User: What surface does this nanobody cover on its target, a bacterial GST N-terminal domain-containing protein?

Target: MRLIGMLDSPYVRRVAISAKCLGVPLEHESVSVFRHFEQFQHINPVVKAPTLVLDDGNVLMDSTLIIDYLEALAAPGKSLMPADLGQRVRSLRLIGLALAACEKSVQIYYERNLRPTEIQHAPWVERVEGQLAAAYGMLEQELEKQPLGTDGNLDQAGITVAVAWSFTNLVVPDQVQGKAFPLISAFTAYAEGLEAFVSTPME

Starting nanobody: QVQLQESGGGLVQPGGSLRLSCAASGSLFDIVMMGWYRQAPGKQRELVAAILDDGTILYADSVKGRFTISRDNAKNTVYLQMNSLKPEDTAVYYCTALKSKRYKHYWGQGTQVTVSS

Computed backbone of the complex, before any changes:
């Protein structure tokens, strides 16, 4: 199976890390939706990263849908999602907040870097910045109630939270300056030192 | 670039103590964490202890109460005091520094700690 996209995308990176944690082998191809548009378009005409190309030629996209497929391939006992329904609900809430933070970080980044300064819409940016702060604020509150474990075991919530935080620091670091989210920051520092993260850099 | 120089590893009997040191040099302005990970043969690298730039300290559950991390900011050095050492603490201990921009870890070359009678 071939994972298509750049690892500086949090969506591509979370798939790559999840596959390592699930013990599912992937070949990674670094193809940019921007710099390699025609090459990506030949693989998937929708030009959406991540794209997973199966050995039979089937094409999957969307990081959450791809991870669902990887979960089905994993050996028994390897799941990154809790079996207990209550803990599964919590994991889904954390993942949803982290994916929203990725989306809002991308929106701020694109506004600042892809639009001329004179046509940037300040009220829109302020709204998106508020949404990003809310997502991380709610994540921080959840970690205050029940921490993400630092015992060497990764689950899908931990992967997605750490990937999201690292991405925000990469593209819009001003949004996270001042240590307003110390529990997310500490967990991400821990997670980024684990083999699955170290071997999957945002490069 | 960040360069990390580890020292203090060696052979020690069970119940003994060691103190690891890691001096950082190079481009240090955006380091947000320094710490120690270890890797035993056939196992994945795991956290031992870390100290963040805001003073937050992380310990692995297996070392809490036995190991103490500290930092000397003037010397850009972190220390790991390891007490009540057990055979299961035997591993290569890696110093690490985390830069904020790409969340990139820089690693020392590792120092061997062996706990054996």
């Amino acid at each position: 199976m071939r994972l298509i996209g750049m690892l500086d995308s949090p969506y591509v990176r979370r798939v790559a890390i999840s596959a390592k944690c699930l013990g599912v082998p992937l070949e990674h191809e670094s193809v940019s939706v921007f710099r390699h548009f025609e090459q990506f378009q030949h693989i998937n005409p929708v030009v959406k990263a991540p794209t997973l190309v199966l050995d039979d030629g089937n094409v999957l996209m969307d990081s959450t849908l791809i991870i669902d497929y990887l979960e089905a391939l994993a050996a028994p006992g390897k799941s990154l999602m809790p079996a207990d329904l209550g803990q599964r609900v919590r994991s889904l809430r954390l993942i949803g907040l982290a994916l929203a933070a990725c989306e809002k970080s991308v929106q701020i980044y694109y506004e600042r870097n892809l639009r001329p300064t004179e046509i940037q819409h300040a009220p829109w940016v302020e709204r998106v910045e508020g949404q990003l702060a809310a997502a991380y604020g709610m994540l921080e509150q959840e970690l205050e109630k029940q921490p993400l474990g630092t015992d060497g075991n990764l689950d899908q919530a931990g992967i997605t939270v750490a990937v999201a935080w690292s991405f925000t620091n990469l593209v819009v670091p001003d949004q996270v300056q001042g240590k307003a989210f110390p529990l997310i920051s500490a967990f991400t520092a821990y997670a980024e030192g684990l083999e699955a993260f170290v071997s999957t850099p945002m490069e | 670039q960040v360069q990390l120089q580890e020292s203090g590893g060696g052979l020690v009997q069970p119940g003994g103590s060691l103190r690891l040191s890691c001096a950082a040099s190079g481009s240090l302005f955006d380091i947000v964490m320094m710490g120690w990970y270890r890797q035993a043969p056939g196992k994945q690298r795991e956290l031992v202890a870390a100290i963040l730039d805001d003073g937050t300290i992380l310990y692995a559950d297996s070392v809490k109460g036995r190991f103490t991390i500290s930092r000397d900011n003037a010397k850009n050095t972190v220390y790991l005091q390891m007490n009540s050492l057990k055979p299961e603490d035997t591993a290569v201990y890696y110093c690490t520094a985390l830069k904020s921009k790409r969340y990139k870890h820089y690693w020392g070359q590792g120092t061997q700690v062996t706990v054996s009678s």

Advisor: It covers a mostly helical patch toward the target's C-terminus. One part runs from Trp165 to Leu170, and the other from Ala186 to Gly193, with Val198 and Met202 beyond. The nanobody meets it with both CDR loops and framework residues. Numbering is sequential along each chain, with no antibody scheme. All structures and binding effects here come from computation, and none is measured.

User: What happens on changing the nanobody's tyrosine 103 to threonine?

Advisor: The substitution is predicted to be severely damaging. Tyr103, in CDR3, hydrogen-bonds to the target's Trp165 and lies against Trp165, Ser166, Asn169, Thr188 and Glu192. With threonine, the nanobody has no reliable placement. Threonine keeps a hydroxyl but probably lacks the reach and broad face needed to span these residues.

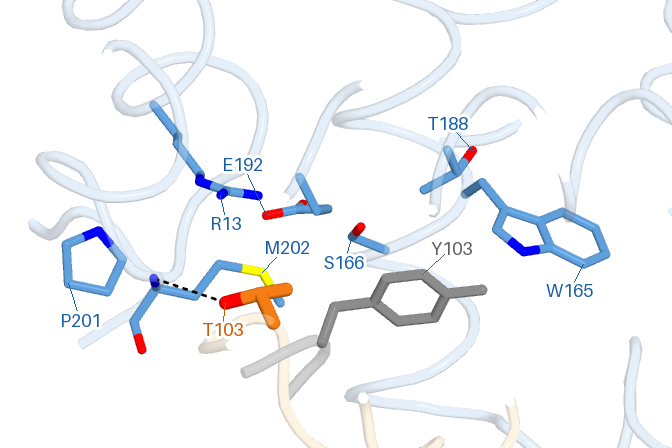
Tyrosine 103 to threonine near the target's Trp165, Ser166, Thr188 and Glu192, with the old side chain gray, the new one orange and target residues blue. Here and below, any dashes link polar atoms that lie close in one sampled model; the text counts only contacts that most of the models share.

User: And arginine 102 to proline, next door?

Advisor: Heavy damage is predicted. The binder's Arg102 rests on the target's Leu170 and hydrogen-bonds to the backbone of Met202, while the proline mutant yields no trustworthy complex. The cause could be the lost contacts or proline itself, which restricts the backbone and has no amide hydrogen to donate.

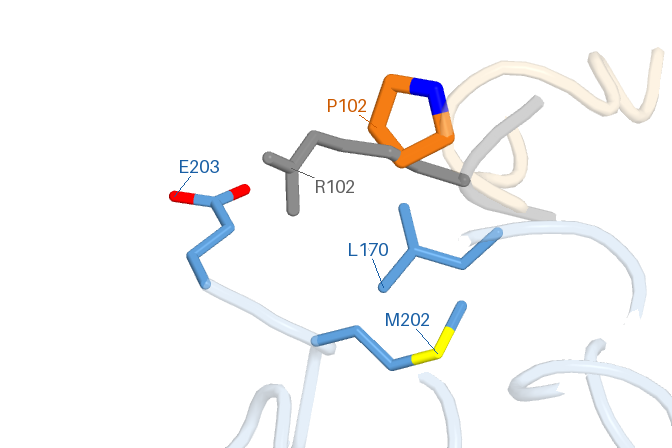
Arginine 102 to proline, with the target's Leu170, Met202 and Glu203.

User: How does serine 100 to isoleucine fare?

Advisor: It is predicted to be strongly damaging. Ser100 in CDR3 only grazes the target's Asn169, yet with isoleucine the binding mode becomes uncertain. So faint a contact explains little, though a bulky hydrophobic group may crowd the loop.

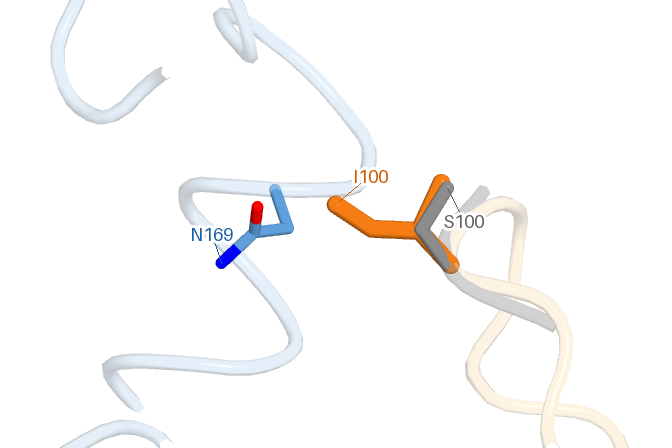
Serine 100 to isoleucine beside the target's Asn169.

User: What about leucine 58 to alanine, tyrosine 103 to phenylalanine and lysine 104 to glutamine together?

Advisor: This mutant is predicted to be very damaging. In the starting binder, Leu58 of CDR2 leans on the target's Ala186, Tyr103 bonds to Trp165, and Lys104 of CDR3 brushes Glu203. The substitutions remove hydrophobic bulk, a hydroxyl and a positive charge, and no dependable arrangement remains. None can be blamed individually.

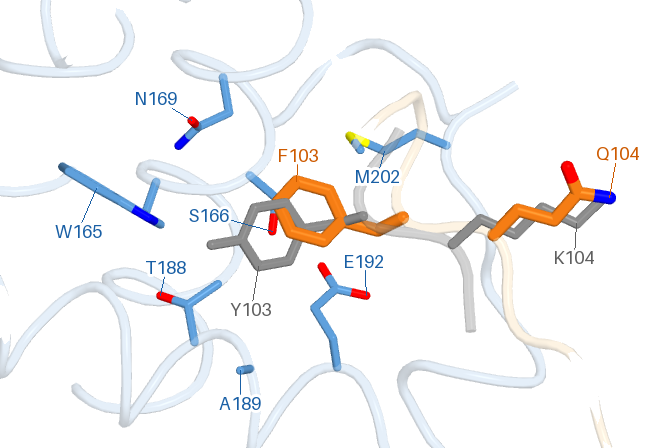
Tyrosine 103 to phenylalanine and lysine 104 to glutamine, with target residues including Trp165, Asn169 and Glu192.

User: What does aspartate 54 to glutamine do?

Advisor: It is predicted to be advantageous, and this mutant becomes the best design so far. The CDR2 residue makes only glancing contact with the target's Pro182 both before and after. Glutamine is longer and uncharged, but the contacts do not show why that helps.

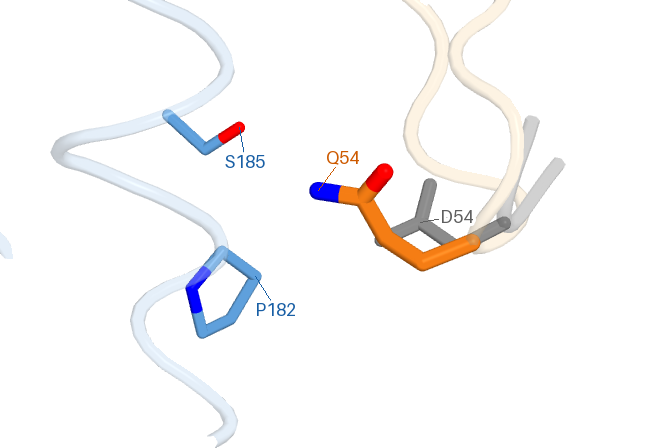
Aspartate 54 to glutamine near the target's Pro182 and Ser185.

User: With Gln54 in place, how about leucine 52 to phenylalanine?

Advisor: Here the substitution is predicted to be highly damaging. Leu52 in CDR2 sits against the target's Ala186, and the phenylalanine mutant cannot be placed with confidence. Both side chains are hydrophobic, so perhaps the wider, stiffer ring is hard to seat in this version of the binder.

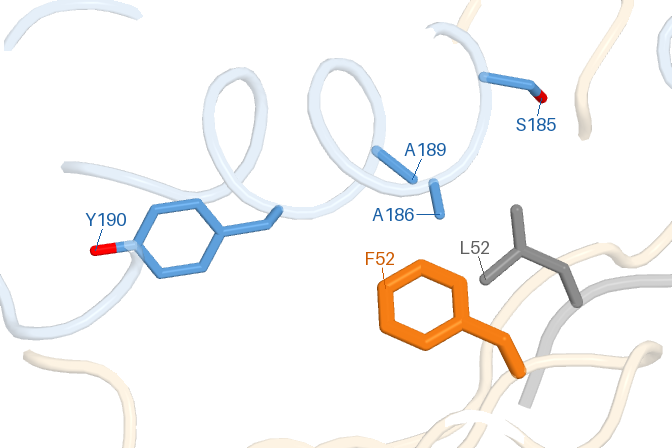
Leucine 52 to phenylalanine, with the target's Ser185, Ala186, Ala189 and Tyr190.

User: Suppose we combine leucine 52 to alanine, leucine 98 to aspartate and histidine 105 to arginine?

Advisor: Against the best design so far, the combination is predicted to be severely damaging. The binder's Leu52 and Leu98 cover the target's Ala186 and Ala189, respectively. His105, in CDR3 like Leu98, hydrogen-bonds to the backbone of Ala189 and Gly193 and lies along Glu192 and Gly193. The mutant has no convincing fit. Shrinking one leucine, charging the other and replacing a compact ring could each disturb this close approach to the helix, but their effects cannot be separated.

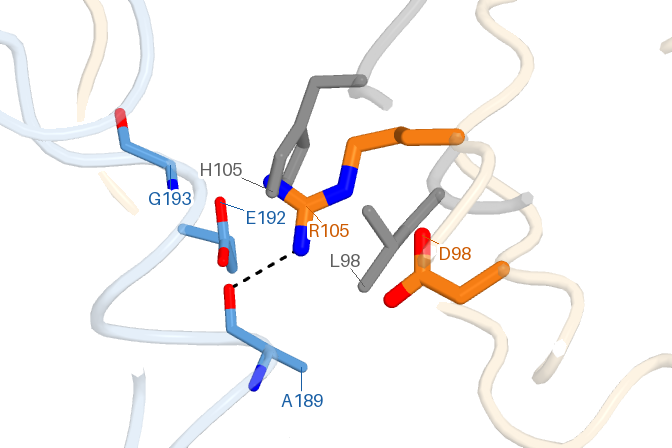
Histidine 105 to arginine and leucine 98 to aspartate, with the target's Ala189, Glu192 and Gly193.

User: And leucine 52 to glutamate alone?

Advisor: The prediction is that it is strongly damaging. Leucine offers a nonpolar partner to the methyl group of the target's Ala186, whereas glutamate leaves the complex poorly defined. A carboxylate there would plausibly give up water without gaining a compensating partner.

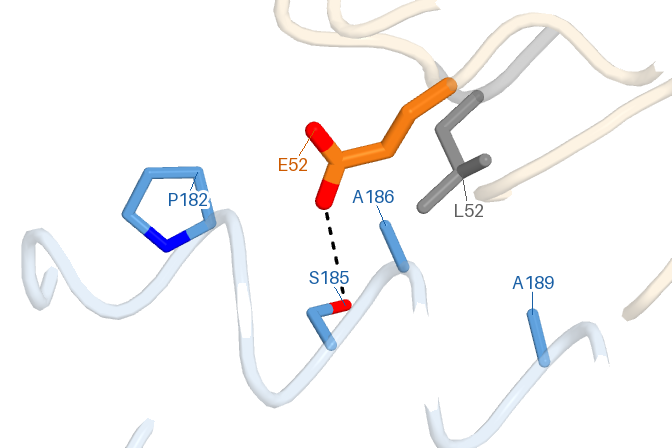
Leucine 52 to glutamate near the target's Pro182, Ser185, Ala186 and Ala189.

User: What comes of tyrosine 103 to aspartate?

Advisor: This is predicted to be badly damaging. Tyrosine's bond to the target's Trp165 and its broad contact with the surrounding residues give way to an unreliable complex. Like threonine, aspartate is probably too short, and it may also be repelled by the target's Glu192.

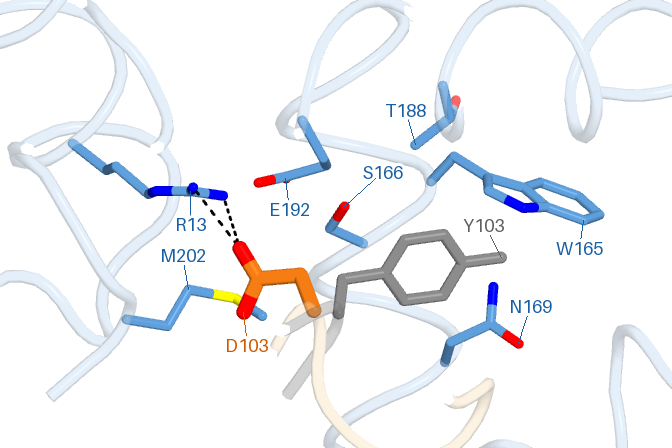
Tyrosine 103 to aspartate among target residues including Arg13, Trp165 and Glu192.

User: How about arginine 102 to glycine?

Advisor: Glycine is predicted to be advantageous, so it joins Gln54 in the best design so far. Arginine's contacts with the target's Leu170 and Met202 disappear, and Gly102 instead forms a backbone-to-backbone hydrogen bond with Asn169.

Other binder residues adjust too. Lys101 takes over the contact with Leu170, and framework Tyr37 gains a hydrogen bond to the backbone of Ala189. Tyr103 gains one to Ser185 while losing its packing against Glu192. Glycine's flexibility seems to let CDR3 settle differently, which suggests that proline's problem lies in the backbone more than in the missing arginine.

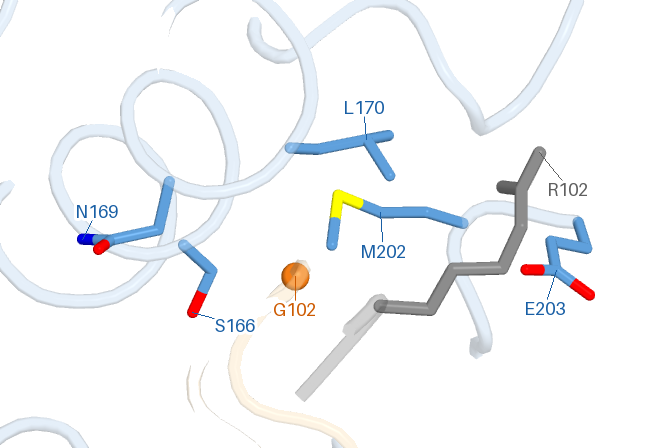
Arginine 102 to glycine, with target residues including Asn169, Leu170 and Met202.

User: What is the effect of valine 32 to isoleucine?

Advisor: This substitution is predicted to be advantageous and is carried forward. Neither side chain at this CDR1 position makes lasting contact with the target, so the interface offers no explanation. The extra carbon might improve packing within the nanobody, but that is conjecture.

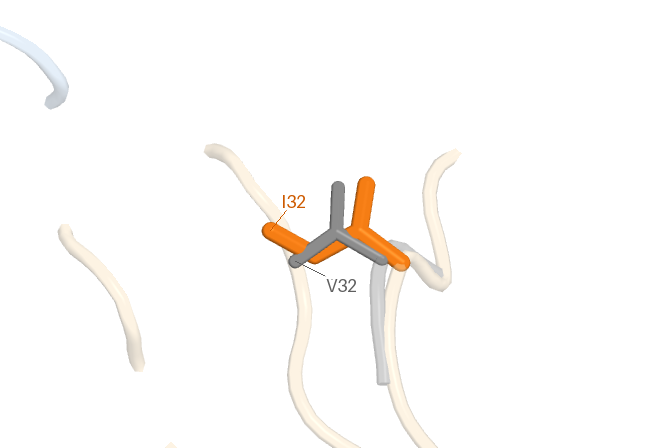
Valine 32 to isoleucine, with no target residue close enough to be drawn.

User: What about leucine 52 to phenylalanine, glutamine 54 to aspartate and lysine 101 to arginine together?

Advisor: Together they are predicted to be advantageous, and the mutant becomes the best design so far. The binder's Phe52 covers both Ala186 and Ala189 on the target, where leucine reaches just Ala186. Asp54, the starting residue restored, has no persistent contact, and Arg101 lies against Leu170 as lysine does. Framework Gln44 loses its contact with the target's Glu195.

A flat ring over two small methyl groups is chemically attractive, but no substitution here can take the credit alone. Phenylalanine by itself is predicted to be highly damaging in the earlier design, which differs at positions 32, 54, 101 and 102. Its effect appears to depend on the rest of the binder.

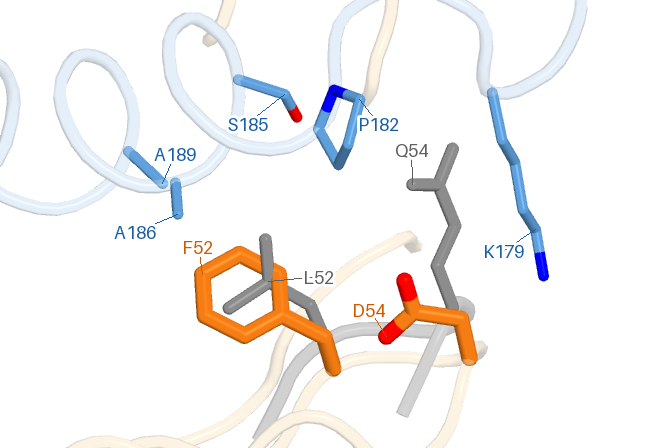
Leucine 52 to phenylalanine and glutamine 54 to aspartate, with target residues including Pro182, Ala186 and Ala189.

User: From there, what does methionine 33 to asparagine do?

Advisor: It is predicted to be very damaging. Met33 in CDR1 now only skims the target's Ala189, but the asparagine mutant has no credible docking. That light contact hardly accounts for it. A polar amide may sit poorly near the nonpolar contacts around Ala189.

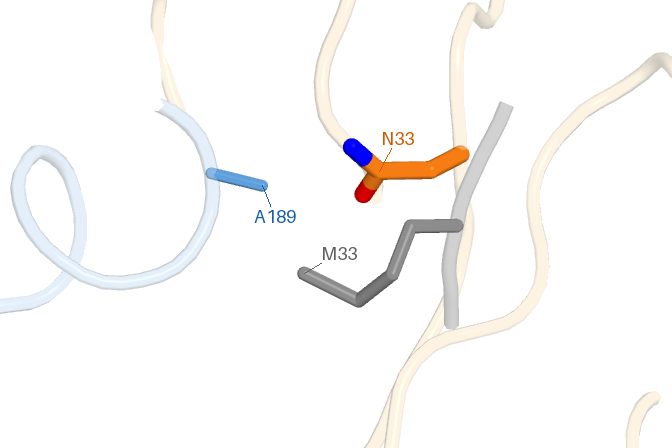
Methionine 33 to asparagine beside the target's Ala189.

User: And aspartate 53 to threonine?

Advisor: The substitution is predicted to be tolerated, with about the same result as the best design so far, which keeps aspartate. Asp53 in CDR2 is in marginal contact with the target's Lys179, and threonine makes no regular contact. Any attraction between those opposite charges apparently contributes little.

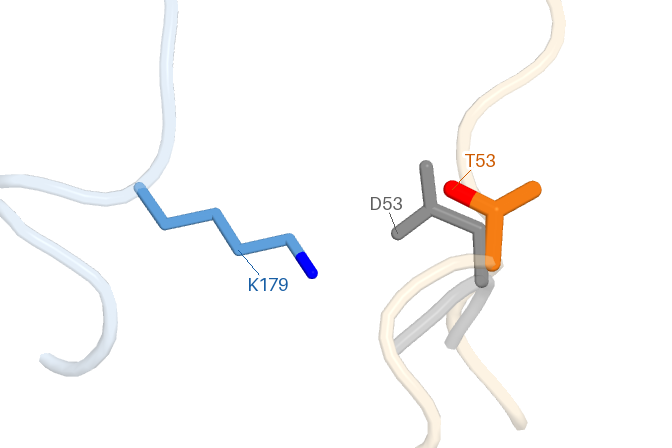
Aspartate 53 to threonine near the target's Lys179.

User: What if we combine methionine 33 to alanine, threonine 56 to isoleucine and serine 100 to threonine?

Advisor: The set is predicted to be damaging, though less so than asparagine at 33. The binder's Ala33 loses methionine's faint contact with the target's Ala189. Ile56 in CDR2 gains a nonpolar contact with Pro182 that threonine lacks, and Thr100 grazes Asn169 as serine does. An added contact therefore does not guarantee a better design, and the source of the loss is unresolved.

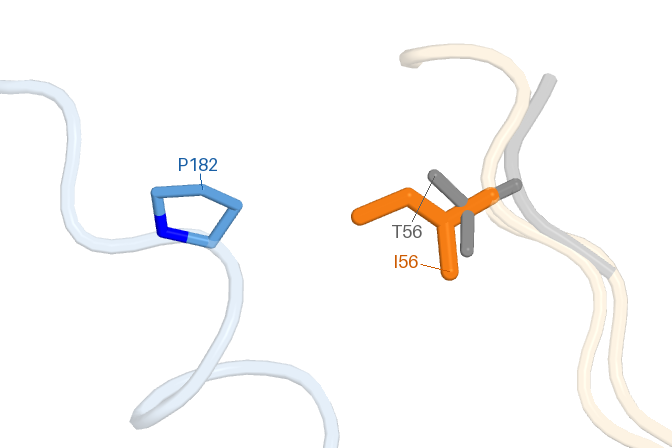
Threonine 56 to isoleucine beside the target's Pro182.

User: How does tyrosine 103 to histidine turn out?

Advisor: Histidine is predicted to be severely damaging. In the best design so far, Tyr103 hydrogen-bonds to the target's Trp165 and Ser185, and nestles against both of them plus Ser166, Asn169, Thr188 and Ala189. The mutant has no reliable placement. Histidine is aromatic and can form hydrogen bonds, but it probably cannot match tyrosine's length and surface.

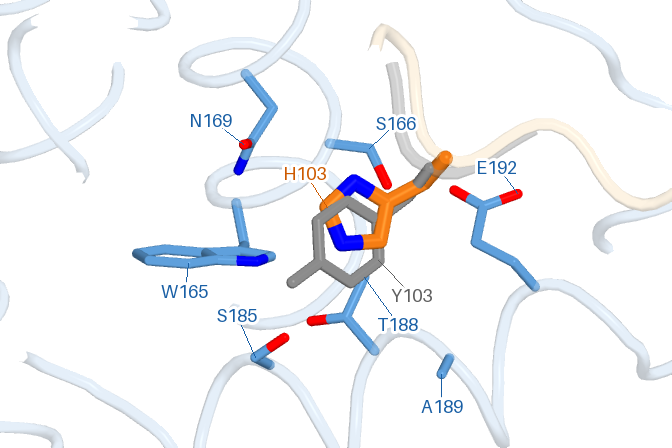
Tyrosine 103 to histidine among target residues including Trp165, Asn169, Ser185 and Thr188.

User: Which design is best overall, and what does this target want from a binder?

Advisor: The best carries valine 32 to isoleucine, leucine 52 to phenylalanine, lysine 101 to arginine and arginine 102 to glycine. It is predicted to bind far better than the starting nanobody, with a confidently modelled interface.

Final nanobody: QVQLQESGGGLVQPGGSLRLSCAASGSLFDIIMMGWYRQAPGKQRELVAAIFDDGTILYADSVKGRFTISRDNAKNTVYLQMNSLKPEDTAVYYCTALKSRGYKHYWGQGTQVTVSS

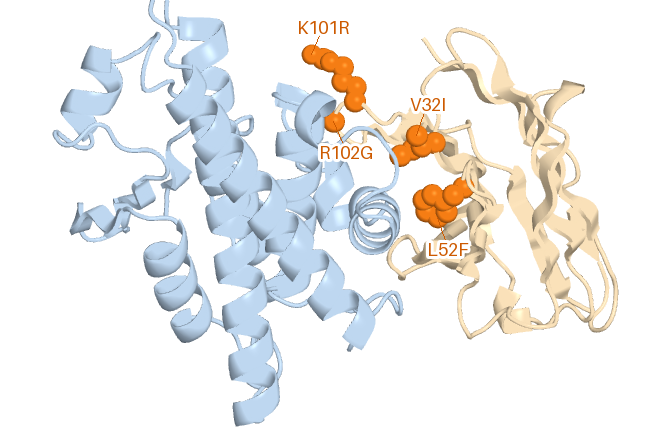
The whole final complex, with the target pale blue, the binder pale orange and side chains that differ from the start as orange spheres.

The predictions favor tyrosine at binder position 103, lying between the target's two helical stretches and bonding to Trp165 and Ser185. Beside it they favor a flexible glycine at 102, whose backbone pairs with Asn169, and a long side chain at 101, arginine or lysine, against Leu170.

Over the target's Ala186 and Ala189 they favor nonpolar cover from Leu98 and from position 52, where leucine or phenylalanine suits depending on context. The binder's Tyr37 and His105 hydrogen-bond to the backbone of that helix, while framework Leu47 meets Tyr190 and Trp107 meets Gly193 and Val198. Most of these supporting residues are never changed alone, so their roles rest mainly on modelled contacts.

The predictions argue against shorter side chains at 103, proline at 102, isoleucine at 100, glutamate at 52 and asparagine at 33. Positions with little or no target contact still deserve care, since threonine is tolerated at 53 while isoleucine is favored over valine at 32.